An arginine sits in a loop of the Rieske iron-sulfur subunit of a bacterial cytochrome bc1 complex, a positive charge just along the chain from two aspartates. That subunit was the target here, and the binder was an antibody Fv. All the structures and outcomes that follow were computed, and none comes from a binding experiment.

Target sequence: MDTFLDEIRVFIQRKGNGYRAMSAVCTHLGCTVNPDEKAGEGFRCPCHGSVFDEDGRVLEGPAPAPLPCYAVSLARDGRLVVDRDRTVTADRYLMLDTASTDAEGEPA

Starting antibody: VH: QVQLQQSGPELVKPGASVKISCKASGYTFTDSYMNWVKQRPGQGLEWIGRINLGKGNINYSEKFKGKATLTADKSSSTAYMHLSSLTSVDSAVYFCARSRLRRKEAGLMDYWGQGTSVTVSS VL: DILLTQSPAILSVSPGERVSLSCRASQSVVSYLHWYQQRTNGSPRPLIKYATQSVSGIPSRFSGSGSGTDFTLNINSVESEDIADYFCQQAYYASHTFGAGTKLELK

This is the structural model for those sequences.
């Protein structure tokens, strides 16, 4: 279970009622990026020092492109489903009503 | 006061090289990127690349890889751009432009040099 | 590479008119789009940052709107000093790009 989530390498981000799935794979050479604990927001690649903001935009370092986002949908059982084969723009969120049955989104 | 002072005009023959300087003052040189931008007469702006003046890492536009080489000298607060194997399409005004390293300001070119004209004559 | 398409290429207006300059991105740049003004024989200067935010010292007649792929620079009452070229620039990708520009001229 935990190994499958790590192998997916996707962040689930929440903004209000909106959910977004963002790749945790650095666009430089494919290292796994981590939340930037020092900055309190965004991400940092441990391999060559690339820094990304919360929208996946490159702030520093050798990474050439933003972290891609993936399509997110709501399954019939209320779980969030990430489609890693379908990229979307960072301004696209899955918006859920407050009346949704599963108030806690599941990471993909 | 932030100022970026570029070296003077260059008139060169095809095949030559040129090195343009950009001397910064009025701020902490190593807390920024230096960007380089090309503008041909009557045309738009082309981003060439940037150099992190603290850490030294460089990003180039794919179009300018092999054409431009970016360097800096921290002791003189001066950034440089070397252009090689010049041809007529390289005739342009070249600007240096600062962008900050801070999270909320990255990518904005807030101060620009006066430009350096490069003319490649046959 | 992100292509920024500016339209129109040339815009002729009378003083006092309200104008809108368009910048369209080939892919979403979210809100990471900046606008610059370049007067004849001058260097570019920033006008609007992050699509909508005013740069310090820029007249209030300049404003920006849009997000994603469609962006607009507005000048709510054009003055003669506004004769210039206007460029959009994206900062979402590390390899920045500029639009080809809109030349603003007075009739």
């Amino acid at each position: 279970m935990d190994t499958f989530l790590d192998e997916i390498r996707v962040f689930i981000q929440r903004k209000g009622n909106g959910y977004r799935a963002m790749s945790a794979v650095c666009t430089h050479l494919g290292c796994t990026v981590n939340p930037d604990e020092k900055a309190g927001e965004g991400f940092r690649c441990p391999c060559h020092g690339s820094v990304f903001d919360e929208d996946g935009r490159v702030l520093e370092g050798p990474a050439p492109a933003p972290l891609p986002c993936y399509a997110v949908s709501l399954a019939r059982d209320g779980r969030l489903v990430v489609d890693r084969d379908r990229t979307v723009t960072a301004d696209r969120y899955l918006m859920l009503d407050t009346a949704s049955t599963d108030a806690e989104g599941e990471p993909a | 006061q932030v100022q970026l002072q570029q070296s003077g005009p260059e008139l060169v023959k095809p095949g030559a090289s040129v090195k343009i300087s950009c001397k910064a003052s009025g701020y902490t040189f190593t807390d920024s990127y230096m960007n380089w931008v090309k503008q041909r007469p009557g045309q738009g702006l082309e981003w060439i690349g940037r150099i992190n003046l603290g850490k030294g890492n460089i990003n180039y536009s794919e179009k300018f890889k092999g054409k431009a080489t970016l360097t800096a000298d921290k002791s003189s607060s001066t950034a440089y751009m070397h252009l090689s194997s010049l041809t007529s399409v390289d005739s342009a005004v070249y600007f240096c432009a600062r962008s900050r390293l801070r999270r909320k300001e990255a990518g904005l070119m807030d101060y620009w040099g006066q430009g350096t004209s490069v003319t490649v004559s046959s | 590479d992100i292509l920024l398409t500016q339209s129109p290429a040339i815009l002729s207006v009378s003083p006092g008119e309200r104008v809108s300059l368009s910048c369209r991105a080939s892919q979403s740049v979210v809100s990471y789009l900046h606008w610059y003004q370049q007067r004849t024989n001058g260097s570019p200067r920033p006008l609007i940052k992050y699509a909508t935010q005013s740069v310090s010292g820029i007249p209030s007649r300049f404003s920006g709107s849009g997000s994603g792929t469609d962006f607009t620079l507005n000048i709510n009452s054009v003055e003669s000093e506004d004769i210039a070229d206007y460029f959009c620039q994206q900062a979402y990708y590390a390899s920045h790009t500029f639009g080809a520009g809109t030349k603003l001229e007075l009739k």

HC and LC mark the antibody's heavy and light chains, numbered sequentially along each chain. The target's arginine is R57, and the aspartates are D53 and D55. In the starting model, LC Y32 lay against R57 and hydrogen-bonded to both aspartates. LC Y92, Y93 and A94 covered a nearby patch including target V58, P64, A65 and P66, while HC R103 formed a salt bridge with target D36. Each trial altered the best design so far, called the working design.

The first trial, LC S31R + Y93W, made for a better predicted binder. LC S31 had no consistent contact with the target, whereas the arginine reached target D55 and formed a salt bridge. The tryptophan rested on target A65 and P66 as the tyrosine had, offering those nonpolar residues a broader ring. Either substitution could have helped, and this trial could not separate them. Both entered the working design.

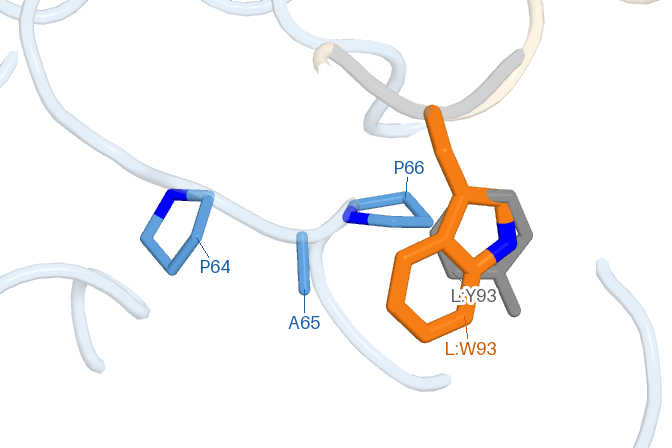
LC Y93W beside target P64, A65 and P66, with the old side chain in gray, the new one in orange and the target in blue. Throughout, dashed lines are the polar contacts of just the one model drawn; a bond that most other predictions lack is treated as absent in the text.

The LC S28D variant was a worse predicted binder than the working design. The serine had touched target T89 and hydrogen-bonded to target D91. The aspartate stayed against T89 but bonded to the backbone of A90 instead, and HC R103 lost a salt bridge to target E41. Placing a negative charge near the target's D91 may have been the cost. The serine stayed.

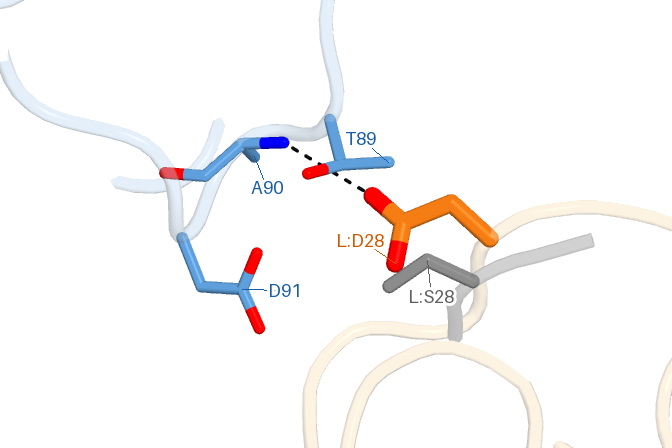
LC S28D with target T89, A90 and D91.

Relative to the working design, LC W93T gave a roughly equivalent binder in the prediction. The smaller threonine kept the contact with target P66 and gave up A65, while LC Y92 came away from target R57. The contacts do not explain why these losses cost so little. Tryptophan was retained.

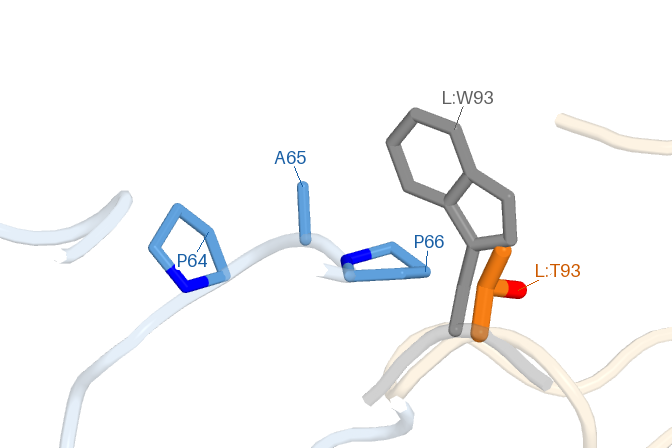
LC W93T next to target P64, A65 and P66.

The binder carrying HC N52L + LC S28R showed a loss of predicted affinity. The leucine settled against target E60, which the asparagine had only grazed. The arginine replaced the serine's hydrogen bond to target D91 with a salt bridge and also bonded to T89. A greasy side chain beside a carboxylate could hinder its hydration, but neither substitution was tried alone, so the cause remained open. Both were dropped.

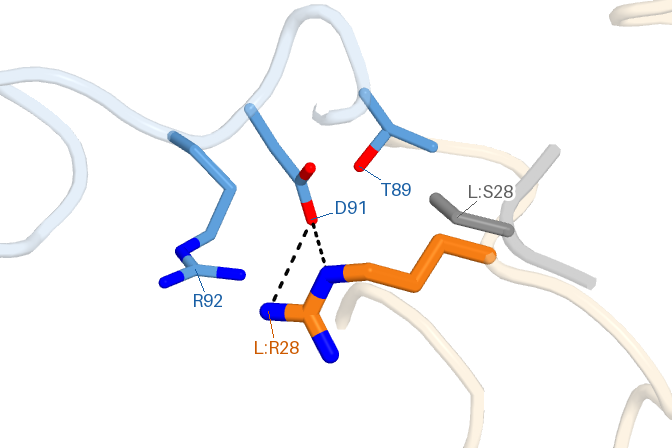
LC S28R among target T89, D91 and R92.

LC S28K + Y32I was predicted to render the antibody far less potent at binding. No reliable bound structure emerged, so the new side chains' contacts were unknown. The pair removed the serine that bonded to target D91 and the tyrosine that bonded to target D53 and D55, and isoleucine has no polar group to offer either aspartate. The working design stood.

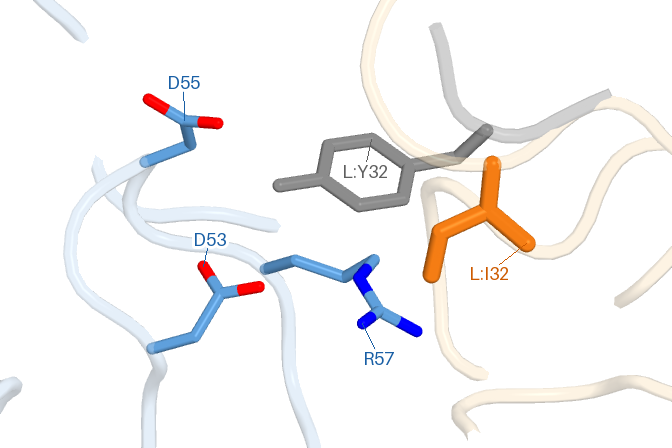
LC Y32I near target D53, D55 and R57, with the variant laid onto the earlier design's pose.

On its own, LC Y32S made for a worse predicted binder. The serine hydrogen-bonded to target R57, and LC Y50 also engaged that arginine, but the tyrosine's bonds to target D53 and D55 were gone. A hydroxyl alone was apparently not enough: tyrosine holds it at the far end of a ring that can also lie against the arginine. The substitution was discarded.

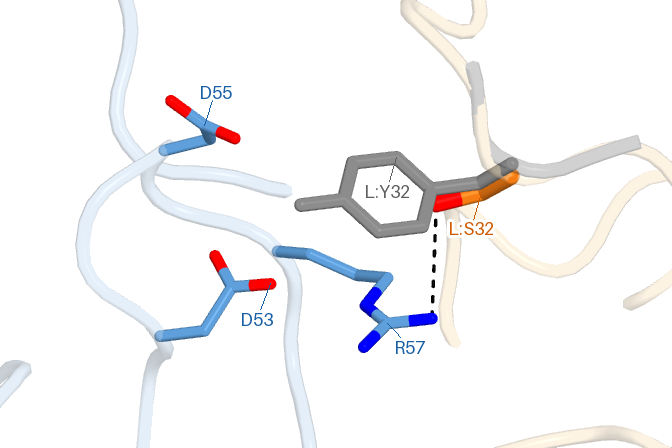
LC Y32S with target D53, D55 and R57.

The HC R103W variant was a far worse predicted binder than the working design, and it could not be placed on the target with confidence. The arginine had made salt bridges to target D36 and E41, bonded to the backbone of E41 and leaned on L59. Tryptophan is bulky and neutral, which probably suited this acidic corner poorly. The arginine remained.

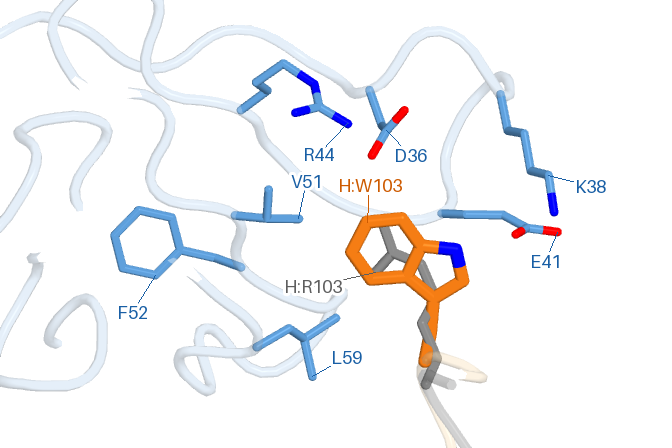
HC R103W and its target surroundings, including D36, E41, R44 and L59.

LC A94L made the antibody a better binder of the target in the prediction. Alanine had touched target V58 and P64. Leucine kept those, extended to G61 and A63, and gained a backbone-to-backbone hydrogen bond with P64. New bonds also linked LC Y92 to the backbone of target V58 and HC R50 to that of target L59, although HC R103 lost its salt bridge to E41. The larger nonpolar side chain seems to have filled the space along this loop and seated its neighbors better. It joined the working design.

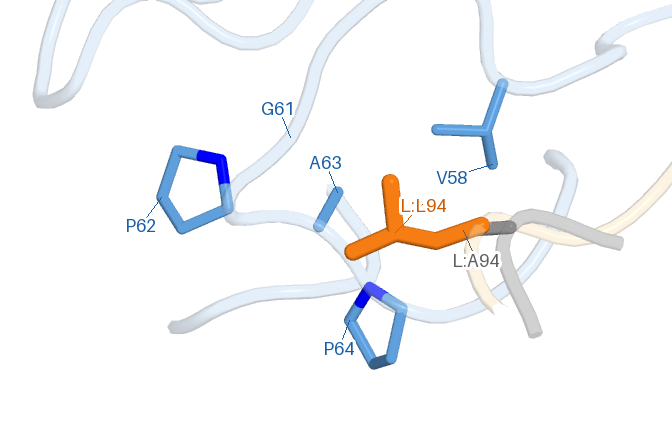
LC A94L against target V58, G61, P62, A63 and P64.

Compared with that updated design, the binder carrying LC Y32I showed a large loss of predicted affinity. Again the modelling found no dependable arrangement for the complex. With position 28 untouched, losing the tyrosine to isoleucine was sufficient for a large drop, plausibly because neither the flat ring nor the bonds to target D53 and D55 could be replaced. It was not kept.

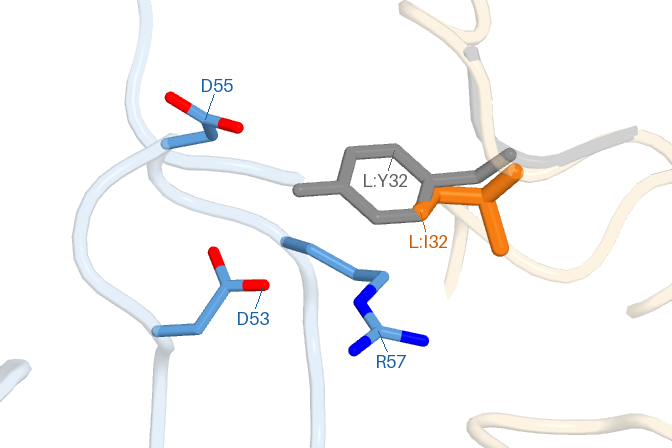
LC Y32I beside target D53, D55 and R57, with the variant overlaid on the earlier design's pose.

HC N52Y was predicted to leave the antibody far less potent at binding. In this working design, the asparagine hydrogen-bonded to target E60, whereas the tyrosine hardly met it. A small amide probably fitted the glutamate better than a long ring, though one lost bond does not readily explain so large a drop. Asparagine stayed.

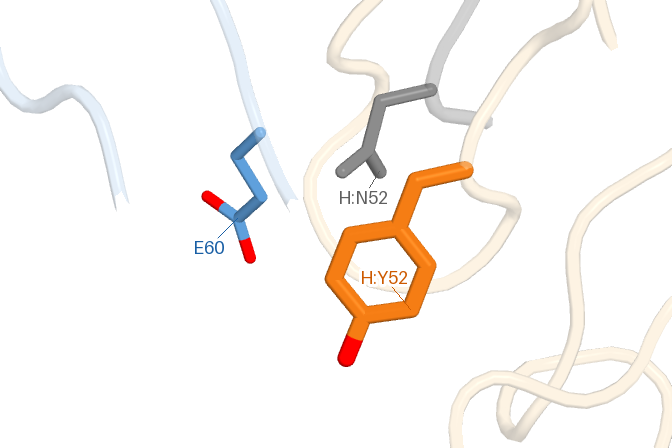
HC N52Y near target E60.

Against the target, HC N57K left predicted binding about unchanged. The asparagine had only brushed target E60, and the lysine reached out to the backbone of target G49 and G61. Such hydrogen bonds may do little more than repay the cost of immobilizing a flexible side chain and stripping its water. The lysine was not adopted.

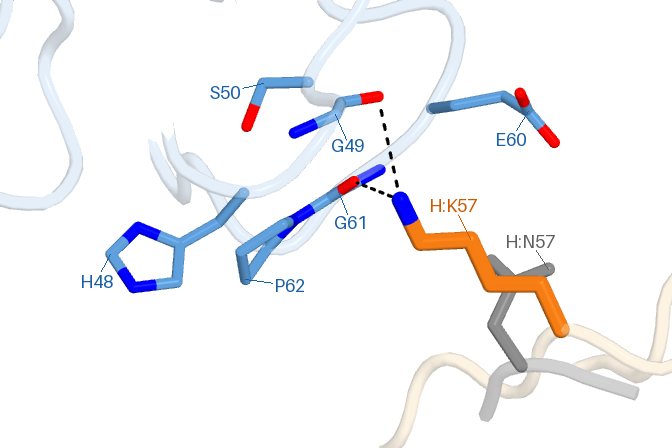
HC N57K with target residues including G49, E60 and G61.

The LC S28D + Y32N variant was a far worse predicted binder than the working design. The aspartate kept the serine's contact with target T89 and again bonded to the backbone of A90. The asparagine touched target R57 but reached neither D53 nor D55, and LC R31 lost its salt bridge to D55. S28D had already hurt alone, so the damage could not be assigned solely to position 32. Neither was carried forward.

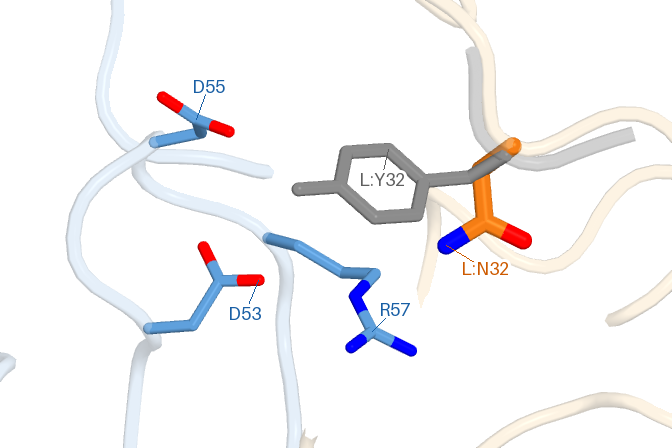
LC Y32N beside target D53, D55 and R57.

LC W93Y, a return to the starting residue, made the antibody a far poorer predicted binder. Both rings lay on target A65 and P66, but with tyrosine, LC Y92 lost its backbone bond to target V58. Ring size alone is an unconvincing explanation, since threonine had been tolerated earlier. That was before LC L94 and this backbone bond arrived, so the tryptophan's value may depend on its neighbors. It stayed in place.

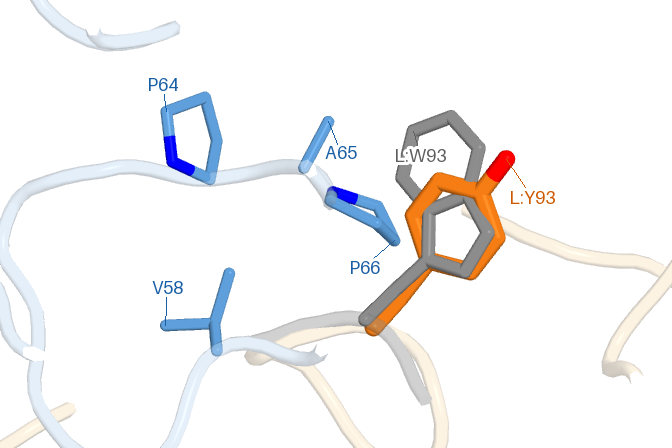
LC W93Y with target V58, P64, A65 and P66.

The binder carrying HC R103M showed a large loss of predicted affinity. Methionine nestled against target E41, G42, D53 and L59 and kept the main-chain bond to R57. It could not reproduce the arginine's salt bridge to target D36 or its bond to the E41 backbone, and LC Y32 also lost its bond to D53. Together with the tryptophan result, this suggested that nonpolar contact cannot replace the charged, hydrogen-bonding tip. Arginine was kept.

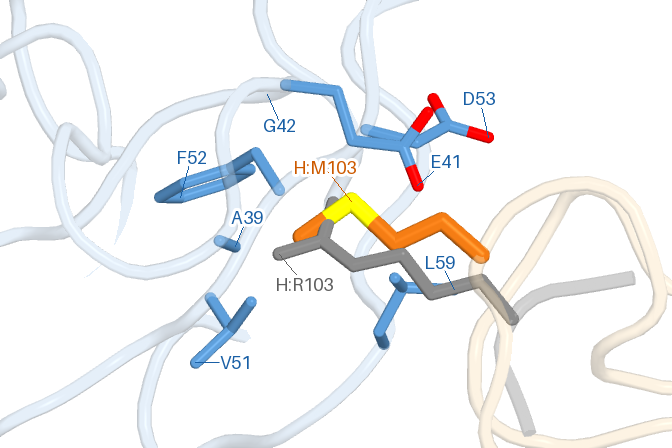
HC R103M among target residues including E41, G42, D53 and L59.

LC Y92W was predicted to render the antibody less potent at binding. The tryptophan touched more of the target, adding D55 and A90 to R57 and P66, but the tyrosine's hydrogen bonds to the backbone of D55 and V58 disappeared. HC R103 also let go of the target's E41 backbone. Those well-aligned bonds were evidently worth more than the extra surface, and the tyrosine remained.

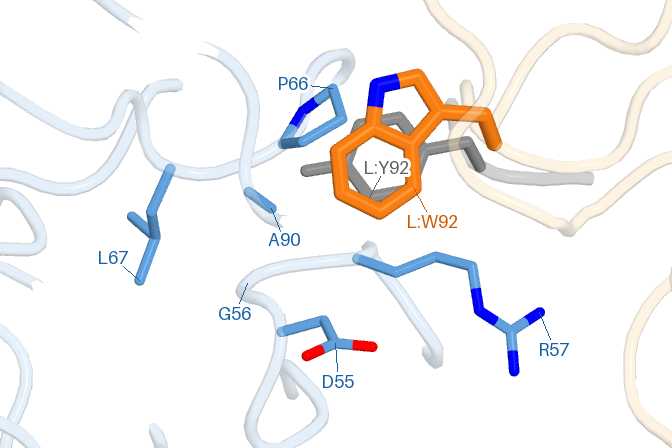
LC Y92W with target D55, R57, P66 and A90 among its neighbors.

LC L94E made for a far worse predicted binder. Glutamate only skimmed target V58, A63 and P64, where leucine had fitted closely, and the backbone bond to P64 was lost. LC R31, Y92 and W93 each lost contact with part of the target as well. This largely nonpolar loop offers a carboxylate little in exchange for its water, which may have loosened the surrounding interface. Leucine stayed.

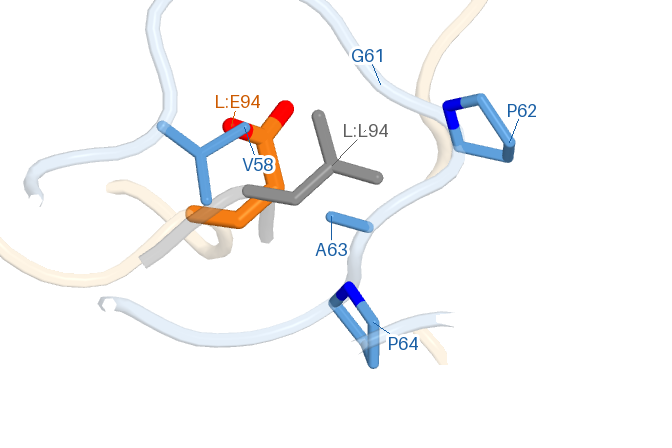
LC L94E against target V58, G61, P62, A63 and P64.

The LC A91D variant was a better predicted binder than the working design. Alanine had scarcely reached target R57, whereas aspartate formed a salt bridge with it. HC N59 also gained a bond to the backbone of target G61. Here the added carboxylate had a positive partner within reach, the likely reason it helped. The substitution was kept.

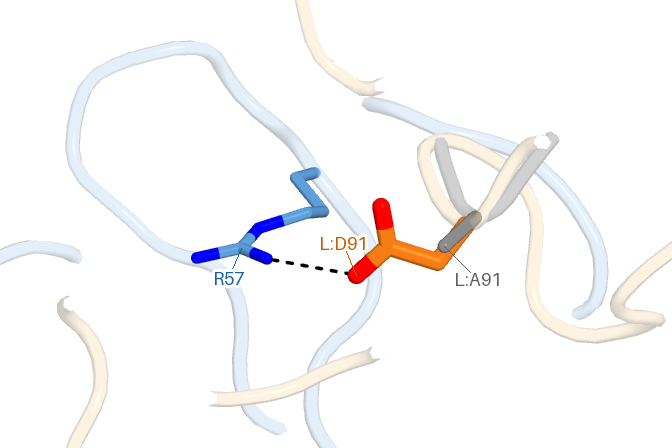
LC A91D beside target R57.

The best design overall therefore carried LC S31R + A91D + Y93W + A94L, with the heavy chain unchanged. It was predicted to bind far better than the start, and its interface was modelled with confidence.

Final antibody: VH: QVQLQQSGPELVKPGASVKISCKASGYTFTDSYMNWVKQRPGQGLEWIGRINLGKGNINYSEKFKGKATLTADKSSSTAYMHLSSLTSVDSAVYFCARSRLRRKEAGLMDYWGQGTSVTVSS VL: DILLTQSPAILSVSPGERVSLSCRASQSVVRYLHWYQQRTNGSPRPLIKYATQSVSGIPSRFSGSGSGTDFTLNINSVESEDIADYFCQQDYWLSHTFGAGTKLELK

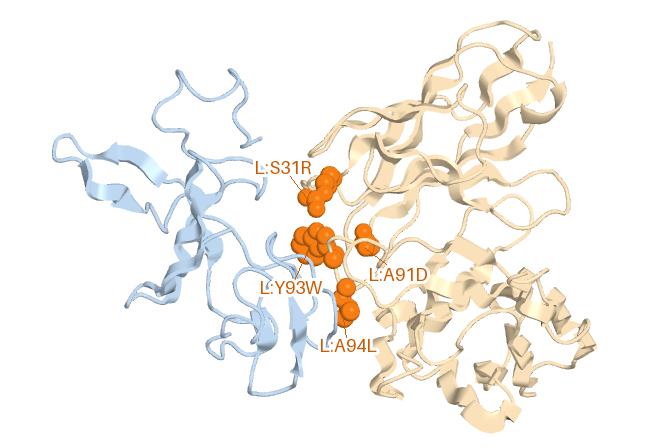
The final complex, with the target in pale blue, the antibody in pale orange and the side chains that differ from the start as orange spheres.

For this target, the predictions favor matching the charged loop residue by residue: an aspartate at LC 91 for target R57, and a tyrosine at LC 32 to lie against R57 while bonding to D53 and D55. Arginine at LC 31 pairs with target D55, though its benefit was never isolated. Along the target's V58 to P66 stretch, they favor leucine at LC 94, tryptophan beside it at LC 93, and tyrosine at LC 92 for its bonds to the target backbone. On the heavy chain, they favor arginine at 103 for target D36 and a small polar residue at 52 for target E60.

They argue against a negative charge at LC 28 or 94, smaller residues at LC 32, nonpolar replacements at HC 103, and a bulky ring at HC 52. Above all, they favor keeping well-placed hydrogen bonds and salt bridges over trading them for more contact surface.